# Shaping an antibody against a bacterial isomerase

The target is bacterial 5-carboxymethyl-2-hydroxymuconate isomerase.

Target sequence: MPNVTIYIPMEQMPCDQRLAELSSDCTKLCTRVLAAELDNVHVIFVDVRHGRGHPVFAEVQYRLETFRTPEVMNRFMEALEDAIARCTGLTARIRCFGYGASNIHARS

Starting antibody Fv, numbered sequentially along each chain: VH: QVQLVQSGAEVKKPGASVKVSCKAFGYTFTNYEIHWVRQAPGQGLEWVGWINPKTGDTNYAQKFQGRVTMTRDTSISTAYMELSRLRSDDTAVYYCARWFLGGDLKLIWGQGTMVTVSS VL: DIQMTQSPSSVSASVGDRVTIACRASESVSYILNWYQQRPGKAPQLLIYAATLLESGVPSRFSGSGSGTDFTLTINSLQPEDFATYYCQQDRFDPPTFGGGTKLEIK

Computed backbone of the complex, before any changes:
């Protein structure tokens, strides 16, 4: 963690080059704003059929840390929204879900 | 304790190459980018490039493309920066840094390596 | 590469003064902008990351503001240990790039 999953409508999926740029941006946001270790950052793009609401949905799962305050998370979400808009031209709904370390079970 | 220890000062002639080492202690070397930054005497900081020690992937500032090579040896937790075709304006202190901003882990700098290029 | 311009290049101030240092990026870097302090003969040290967030152990008299292309470092109630050179640095786009520095001198 962080795990960044971005759901993008099939017919509006950017080309591979733009997705690579967005992946790089997301990774930098995780390491530079959330203070994440590089090897713990996971970014996935998912083709979807859009039903209702904002055309893009971004879901971020992260570990709660004392330095990941509400202010830090607001800065992260603002930058992620901007990164998605630059790449896709679309408005994203962003939700970040924080978990305490005891509530995270992991296998690599 | 966490630290980065760099190789000693070097004096080189124009046209030569220099290879600076940066040995990591007290943390898992492959988990963090190693960045290289230089500072000419009386001048500001200049980014040279970075390496991902796990993959070996690099990114260099355009100014150094074709002259710089960054490598690492994970078995001894050491990063290297080699600069070729040296000229007098390459005279600088060269720093390595473990790049991790904020949180419980801090950005850690090596002590610096002075490289002097003179004829 | 993103060019970072700092102003002023030097400033003279007295203990207790408020000092403001400006940094401008050639393109928007959102708020992925860092501030470093460097004392003579020492490696730089991080003060502020993500434009406004204080690094652990940095005194509250330091503050950062701005986003996009225009950023400011402010030191309230200057202390003797604050006389150093200050650098901004964008870290949004590879390669990261530094401003030219601002030398803060005692008056």
């Amino acid at each position: 963690m962080p795990n960044v999953t971005i759901y993008i409508p099939m017919e509006q999926m950017p080309c591979d080059q733009r997705l690579a740029e967005l992946s790089s941006d997301c990774t930098k946001l995780c390491t530079r704003v959330l203070a994440a270790e590089l090897d713990n950052v996971h970014v996935i793009f998912v083709d979807v059929r859009h039903g209702r609401g904002h055309p893009v949905f971004a879901e971020v799962q992260y570990r709660l840390e004392t330095f990941r305050t509400p202010e830090v998370m607001n800065r992260f979400m603002e930058a992620l929204e901007d990164a998605i808009a630059r790449c896709t031209g679309l408005t994203a709904r962003i939700r970040c879900f924080g978990y305490g370390a005891s509530n995270i079970h992991a296998r690599s | 304790q966490v630290q980065l220890v760099q190789s000693g000062a070097e004096v080189k002639k124009p046209g030569a190459s220099v290879k600076v080492s940066c040995k990591a202690f007290g943390y898992t070397f492959t988990n963090y980018e190693i960045h290289w930054v230089r500072q000419a005497p009386g001048q500001g900081l200049e980014w040279v490039g970075w390496i991902n020690p796990k993959t070996g992937d690099t990114n260099y500032a355009q100014k150094f493309q074709g002259r710089v090579t960054m490598t690492r040896d994970t078995s001894i937790s050491t990063a290297y920066m080699e600069l070729s075709r040296l000229r007098s304006d390459d005279t600088a202190v060269y720093y390595c840094a473990r790049w991790f901003l904020g949180g419980d882990l801090k950005l850690i700098w090596g002590q610096g390596t002075m490289v002097t290029v003179s004829s | 590469d993103i060019q970072m311009t700092q102003s002023p290049s030097s400033v003279s101030a007295s203990v207790g003064d408020r000092v403001t240092i400006a940094c401008r990026a050639s393109e928007s870097v959102s708020y992925i902008l860092n501030w470093y302090q460097q004392r003579p003969g020492k490696a730089p040290q991080l003060l502020i990351y993500a434009a406004t967030l204080l690094e652990s152990g940095v005194p509250s008299r330091f503050s950062g503001s701005g986003s996009g292309t225009d950023f400011t470092l402010t030191i309230n109630s200057l202390q003797p240990e604050d006389f150093a050179t200050y650098y901004c640095q964008q870290d949004r786009f590879d390669p990261p790039t530094f401003g030219g520095g601002t030398k803060l001198e005692i008056k």

Every structure and binding effect described here is computed, and none is measured.

## 1. Heavy Thr30Arg, light Asp91Ala

What happens when heavy Thr30Arg comes with light Asp91Ala? Computed binding stays about level, so the starting antibody remains the working design. Light Ala91 gives up salt bridges to target Lys28 and Arg32, while heavy Arg30 gains one to target Asp39, and new backbone hydrogen bonds form elsewhere. These changes may offset each other.

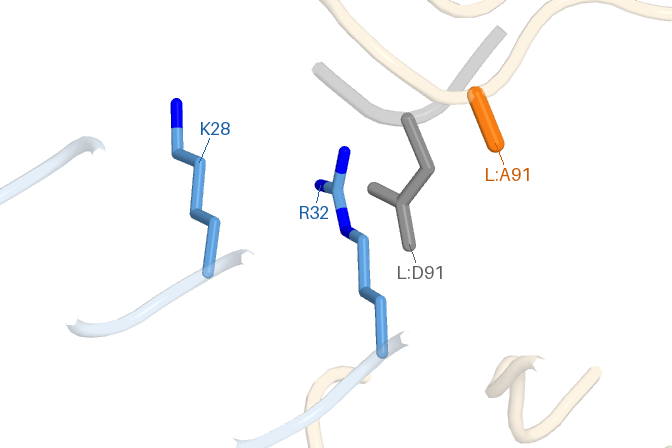
Light Asp91Ala near target Lys28 and Arg32, with the old side chain gray, the new one orange and target residues blue. Dashes in these pictures mark polar contacts in a single prediction; some don't hold up in repeat predictions, and the text doesn't count them.

## 2. Light Thr52Ser

Does removing a methyl group through light Thr52Ser matter? This mutant is predicted to bind better and becomes the working design. Threonine only grazes target Glu71 and Arg75, whereas serine hydrogen-bonds to that arginine. Without the methyl, the hydroxyl probably orients more freely.

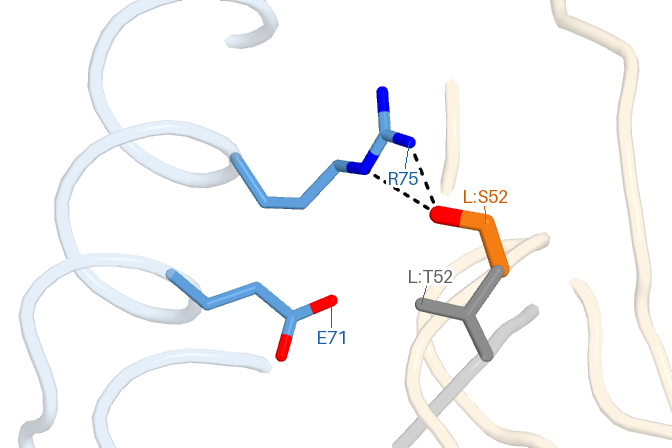
Light Thr52Ser beside target Glu71 and Arg75.

## 3. Heavy Leu101Gly, light Ser52Asp

How about heavy Leu101Gly with light Ser52Asp? Computed binding goes up, and both are carried forward. Light Asp52 turns the hydrogen bond with target Arg75 into a salt bridge. Heavy residue 101 makes little contact in either form, but neighbouring Phe100 now rests against target Arg32, perhaps because glycine relaxes the loop. Neither mutation can take sole credit.

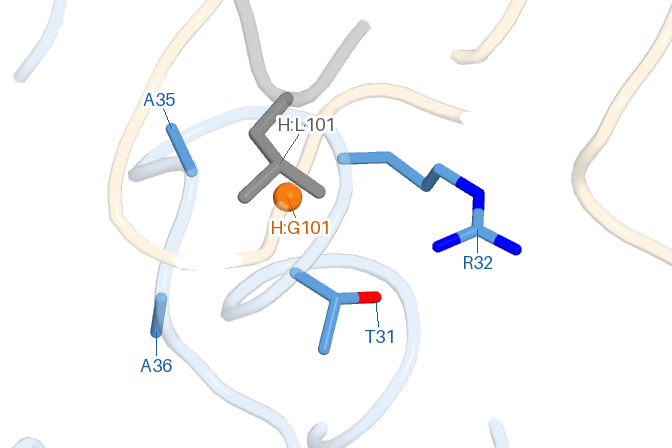
Heavy Leu101Gly near target Thr31, Arg32, Ala35 and Ala36.

## 4. Heavy Asn31Asp, light Ser30Asp and Arg92Lys

What should we expect from heavy Asn31Asp plus light Ser30Asp and Arg92Lys? The result is a predicted loss, and none is kept. Heavy Asp31 brings negative charge to target Glu37, where asparagine had packed. Light Asp30 pairs with target Arg86 but approaches target Asp25, whose salt bridge to light residue 92 disappears. Repulsion and the missing bridge plausibly outweigh the new attraction.

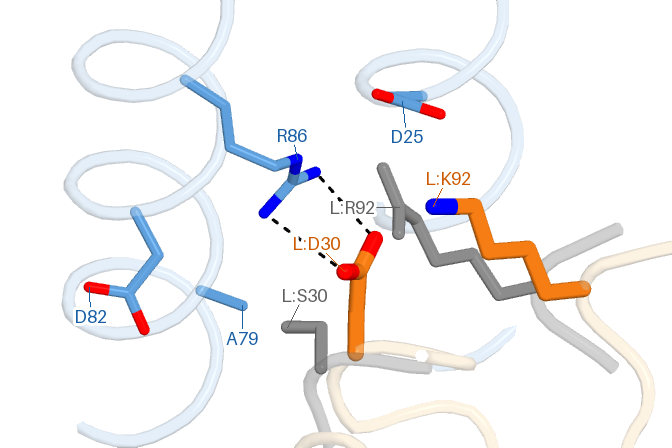
Light Arg92Lys and Ser30Asp with target Asp25, Ala79, Asp82 and Arg86.

## 5. Heavy Lys54Pro, light Tyr49Ile

Where do heavy Lys54Pro and light Tyr49Ile take us? Computed binding goes down sharply, so the working design stands. In heavy CDR2, proline still touches target Asp39 but cannot replace lysine's salt bridge. In the light framework, isoleucine loses tyrosine's faint contacts with target Arg32, Val33 and Val72. The lost charge pair is a likely cause, though either mutation could disturb the local structure.

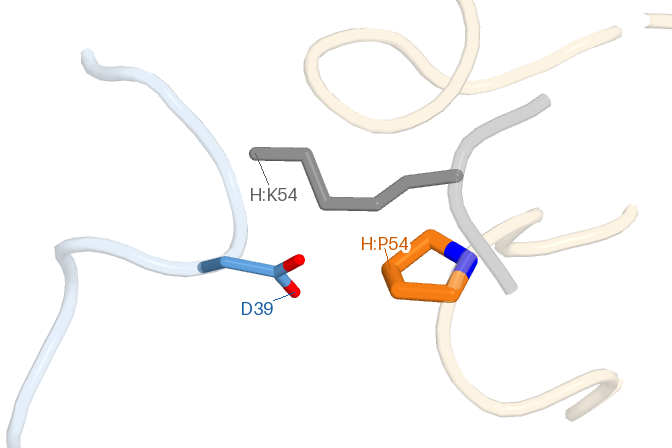
Heavy Lys54Pro beside target Asp39.

## 6. Light Ala50Thr, Leu53Met and Asp91Leu

How do light Ala50Thr, Leu53Met and Asp91Leu fare together? The mutant is predicted to bind worse and is set aside. Light Thr50 adds a hydrogen bond to target Arg75, but light Met53 keeps only Val72 from leucine's target partners Glu71, Val72 and Arg75. Light Leu91 still lies against target Arg32, with no charge to pair with it or with target Lys28. The losses seem to dominate.

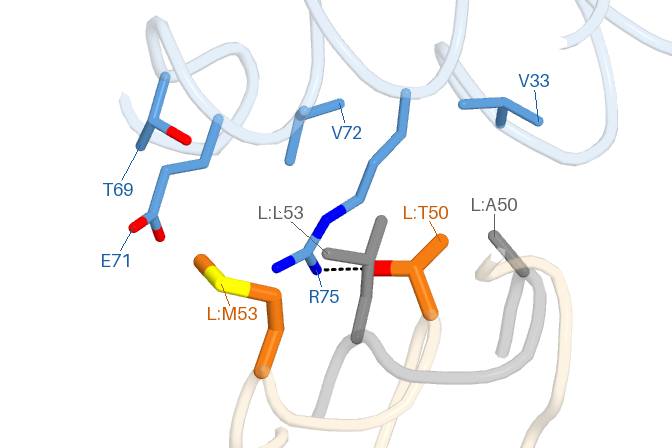
Light Leu53Met and Ala50Thr near target Val33, Glu71, Val72 and Arg75.

## 7. Light Ile32Phe

What does light Ile32Phe do on its own? It brings a large predicted gain and joins the working design. Both side chains at this CDR1 position pack against target Lys28, Leu29 and Arg32, so new partners do not explain the result. The broad ring may fit more snugly against the leucine and the hydrocarbon stems of the basic residues.

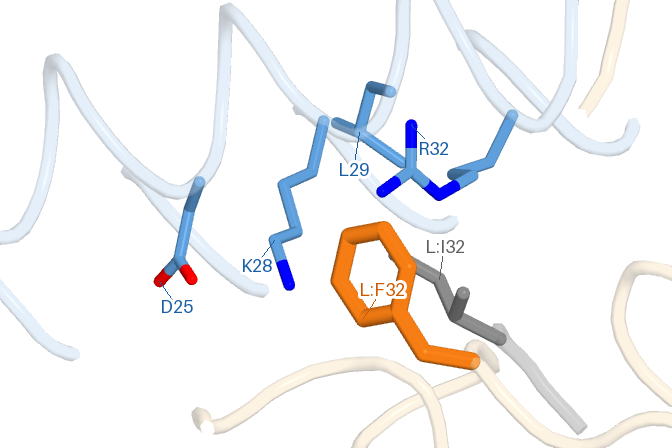
Light Ile32Phe with target Asp25, Lys28, Leu29 and Arg32.

## 8. Heavy Gly101Glu, light Leu53Tyr and Phe93Lys

What if we combine heavy Gly101Glu with light Leu53Tyr and Phe93Lys? The predicted loss is large, and all are dropped. The mutant cannot be placed reliably on the target, so its contacts are unknown. Tyrosine might crowd target Glu71, Val72 and Arg75, where light Leu53 fits, and glutamate might not suit glycine's place near target Ala35.

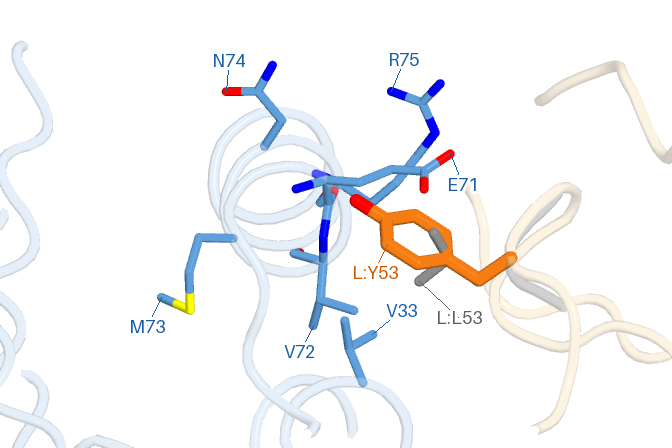
Light Leu53Tyr, laid onto the working design's pose, near target Val33, Glu71, Val72 and Arg75.

## 9. Light Asp52Trp

Which way does light Asp52Trp move things? Computed binding goes down, and aspartate stays. Tryptophan trades the salt bridge with target Arg75 for packing against that residue and target Val72. The antibody also shifts, gaining hydrogen bonds elsewhere while heavy Asn31 and Tyr32 let go of target Glu37. This suggests the ring is too bulky for the existing arrangement.

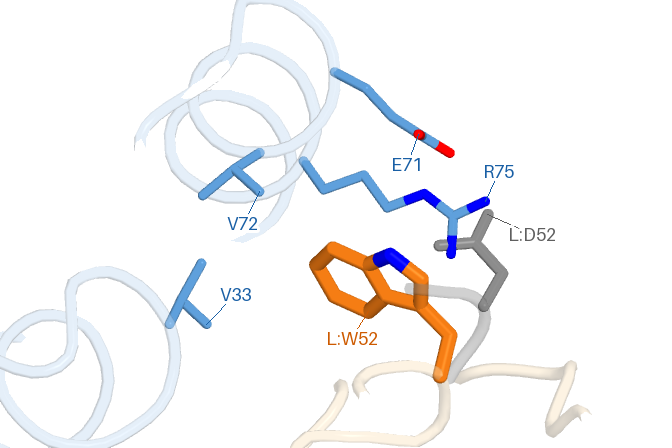
Light Asp52Trp with target Val33, Glu71, Val72 and Arg75.

## 10. Light Tyr49Trp and Asp91Glu

What comes of light Tyr49Trp and Asp91Glu, each a larger residue of the same kind? The mutant is predicted to bind far worse and is discarded. Light Trp49 gains packing against target Val33 and Val72. Light Glu91 keeps the salt bridge to target Arg32 but loses that to target Lys28, and heavy Tyr32 leaves target Glu37. The acid's reach may matter, although tryptophan's bulk could also be responsible.

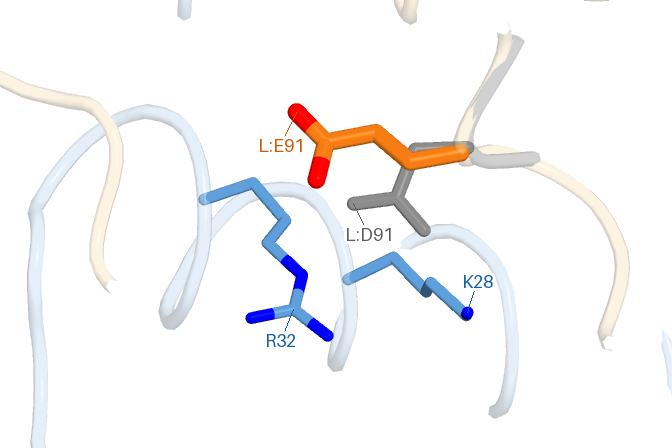
Light Asp91Glu beside target Lys28 and Arg32.

## 11. Heavy Tyr32Phe, light Tyr31Gly and Asp91Ser

How does the antibody respond to heavy Tyr32Phe with light Tyr31Gly and Asp91Ser? Computed binding goes down steeply, leaving the working design unchanged. No dependable complex emerges, so we can only reason from the old contacts. Glycine removes a ring that lay against target Ala79, serine removes the charge facing target Lys28 and Arg32, and phenylalanine removes a hydroxyl near target Glu37. Any of these could contribute.

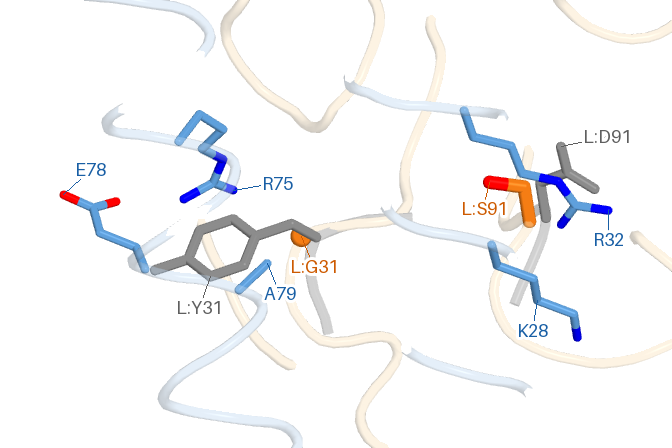
Light Asp91Ser and Tyr31Gly with target Lys28, Arg32, Arg75, Glu78 and Ala79.

## 12. Heavy Gly103Lys

What is the effect of heavy Gly103Lys in CDR3? It gives a predicted loss, so glycine remains. Lysine packs against target Phe67, which glycine only brushes, but heavy Trp99 loses its packing with target Arg32, and light Asp91 its salt bridge to target Lys28. The local contact apparently comes at a greater cost elsewhere.

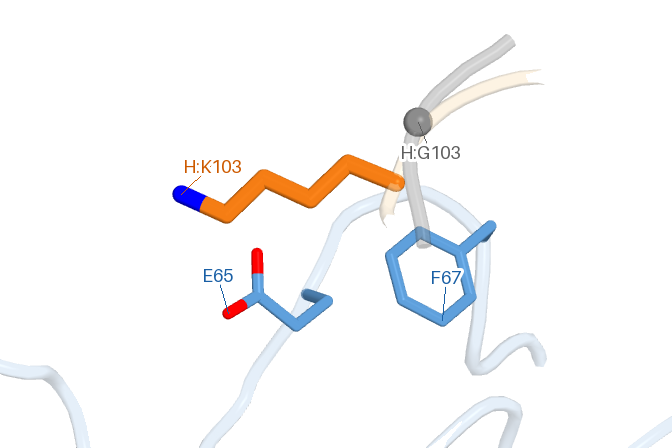
Heavy Gly103Lys near target Glu65 and Phe67.

## 13. Heavy Phe100Leu and Leu107Ala, light Phe93Lys

What follows from heavy Phe100Leu and Leu107Ala with light Phe93Lys? This mutant is predicted to bind worse and goes no further. Heavy Phe100 had rested against target Arg32, while none of the new residues holds a steady contact. Losing that ring is a plausible cause, though heavy Leu107 may support the loop without engaging the target.

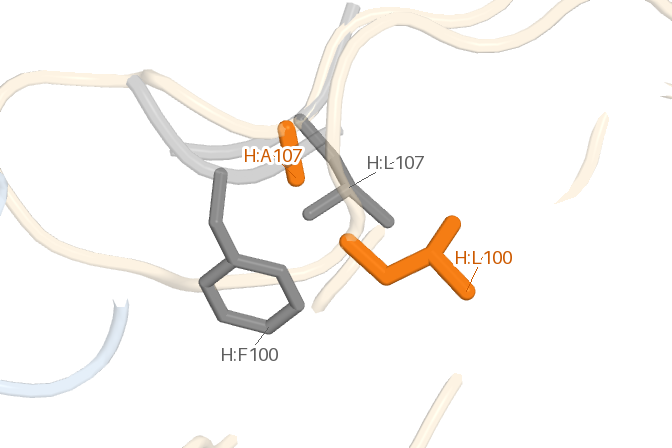
Heavy Phe100Leu and Leu107Ala, with the working design laid onto the mutant's pose and no target residue close enough to draw.

## 14. Light Asp52Gln and Phe93Asp

What if a negative charge moves, through light Asp52Gln and Phe93Asp? A large predicted loss follows, and neither is kept. Glutamine replaces the salt bridge to target Arg75 with a hydrogen bond and packing. Light residue 93 only skims target Lys28 either way, but light Asp91 loses its bridge to that lysine, and heavy Tyr32 its packing with target Glu37. These indirect changes may account for part of the loss.

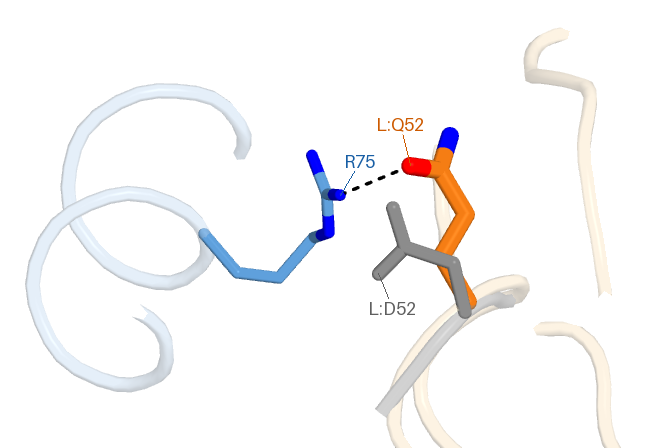
Light Asp52Gln beside target Arg75.

## 15. Heavy Gly102Asp, light Asp52Asn

And what of heavy Gly102Asp with light Asp52Asn? Computed binding is essentially unchanged, and the working design stays. Asparagine hydrogen-bonds to and packs against target Arg75 in place of the salt bridge, while heavy Asp102 makes firmer contact than glycine with target Phe67. Either the effects cancel or the charge at light position 52 is dispensable.

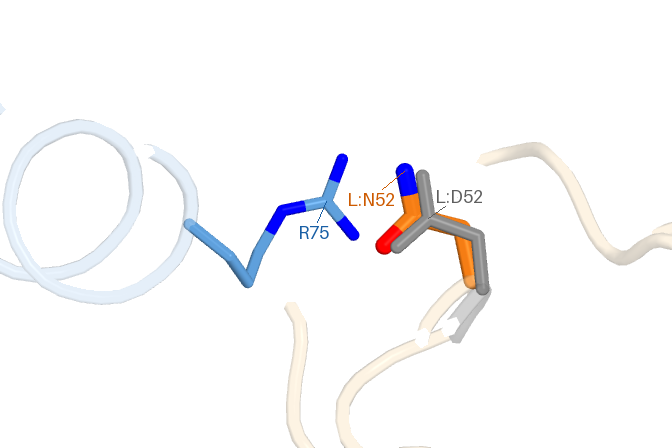
Light Asp52Asn beside target Arg75.

## 16. Heavy Lys106Arg, light Asp52Ser and Phe93Lys

How do heavy Lys106Arg and light Asp52Ser and Phe93Lys combine? The mutant is predicted to bind better, and all enter the working design. Heavy residue 106 moves from target Ala35 to Phe67, whose ring may suit arginine's flat, charged end. Light Ser52 holds target Arg75 by a hydrogen bond instead of a salt bridge. Light Lys93 has no lasting contact, and light Asp94 loses its bridge to target Lys28. The arginine is a tempting explanation, but it is never tested alone.

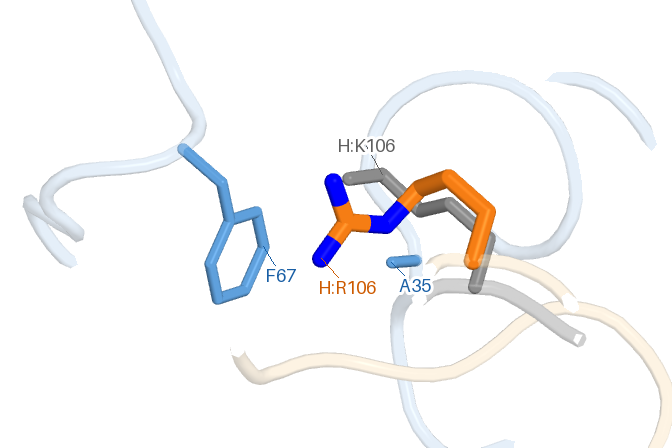
Heavy Lys106Arg with target Ala35 and Phe67.

## 17. Light Ser30Lys and Tyr31Asn

What do the neighbouring mutations light Ser30Lys and Tyr31Asn bring? Computed binding goes far down, and both are rejected. Serine had hydrogen-bonded to target Asp82, and tyrosine had lain along target Arg75, Glu78 and Ala79. The mutant's placement is too uncertain to read new contacts, but it probably loses this grip on the helix.

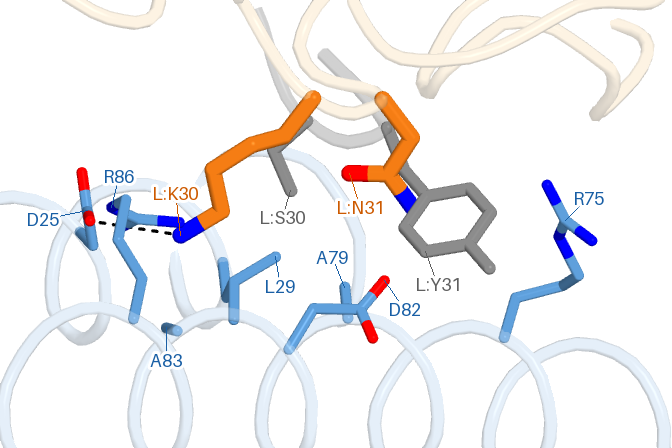
Light Ser30Lys and Tyr31Asn near target Arg75, Ala79, Asp82 and Arg86.

## 18. Light Asp94Glu

Does lengthening an acid through light Asp94Glu make a difference? The mutant is predicted to bind about equally well, so aspartate is retained. Each acid makes only glancing contact with target Lys28. Light Phe32 loses its packing with target Arg32, with no evident net cost.

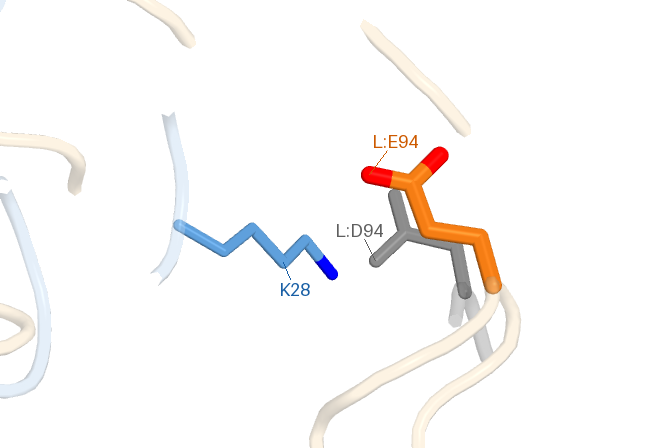
Light Asp94Glu beside target Lys28.

## What this target asks of a binder

The best design overall is mutant 16, which is predicted to bind far better than the start. It differs from the start by heavy Leu101Gly and Lys106Arg and light Ile32Phe, Thr52Ser and Phe93Lys.

Final sequence: VH: QVQLVQSGAEVKKPGASVKVSCKAFGYTFTNYEIHWVRQAPGQGLEWVGWINPKTGDTNYAQKFQGRVTMTRDTSISTAYMELSRLRSDDTAVYYCARWFGGGDLRLIWGQGTMVTVSS VL: DIQMTQSPSSVSASVGDRVTIACRASESVSYFLNWYQQRPGKAPQLLIYAASLLESGVPSRFSGSGSGTDFTLTINSLQPEDFATYYCQQDRKDPPTFGGGTKLEIK

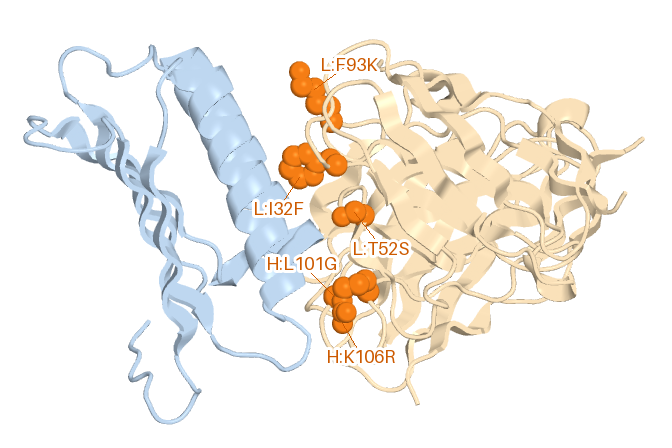
The whole final complex, with the target pale blue, the antibody pale orange and side chains that differ from the start as orange spheres.

At target Lys28, Leu29 and Arg32, the predictions favor aromatic packing supported by acids. Light Phe32 has the clearest evidence, and heavy Trp99 and Phe100 join it against the arginine. Heavy Glu33 and light Asp91 supply the salt bridges. No mutant that replaces light Asp91 shows a predicted gain, though each also carries other mutations.

Along the target helix from Glu71 to Arg86, the favored design packs with light Tyr31 and Leu53 and hydrogen-bonds through light Ser28, Ser30 and Ser52. Light position 52 seems to need a small polar side chain facing target Arg75, with charge optional. Elsewhere, heavy Lys54 and light Arg92 pair with target Asp39 and Asp25 respectively, heavy Asn31 and Tyr32 meet target Glu37, and heavy Arg106 lies against target Phe67.

The predictions argue against tryptophan at light position 52 and lysine at heavy position 103, where added contact comes with losses elsewhere. More tentatively, since the evidence comes from combined mutations, they disfavor placing acids beside target Glu37 or Asp25, giving up the charge of heavy Lys54, and removing the rings of light Tyr31 or heavy Phe100.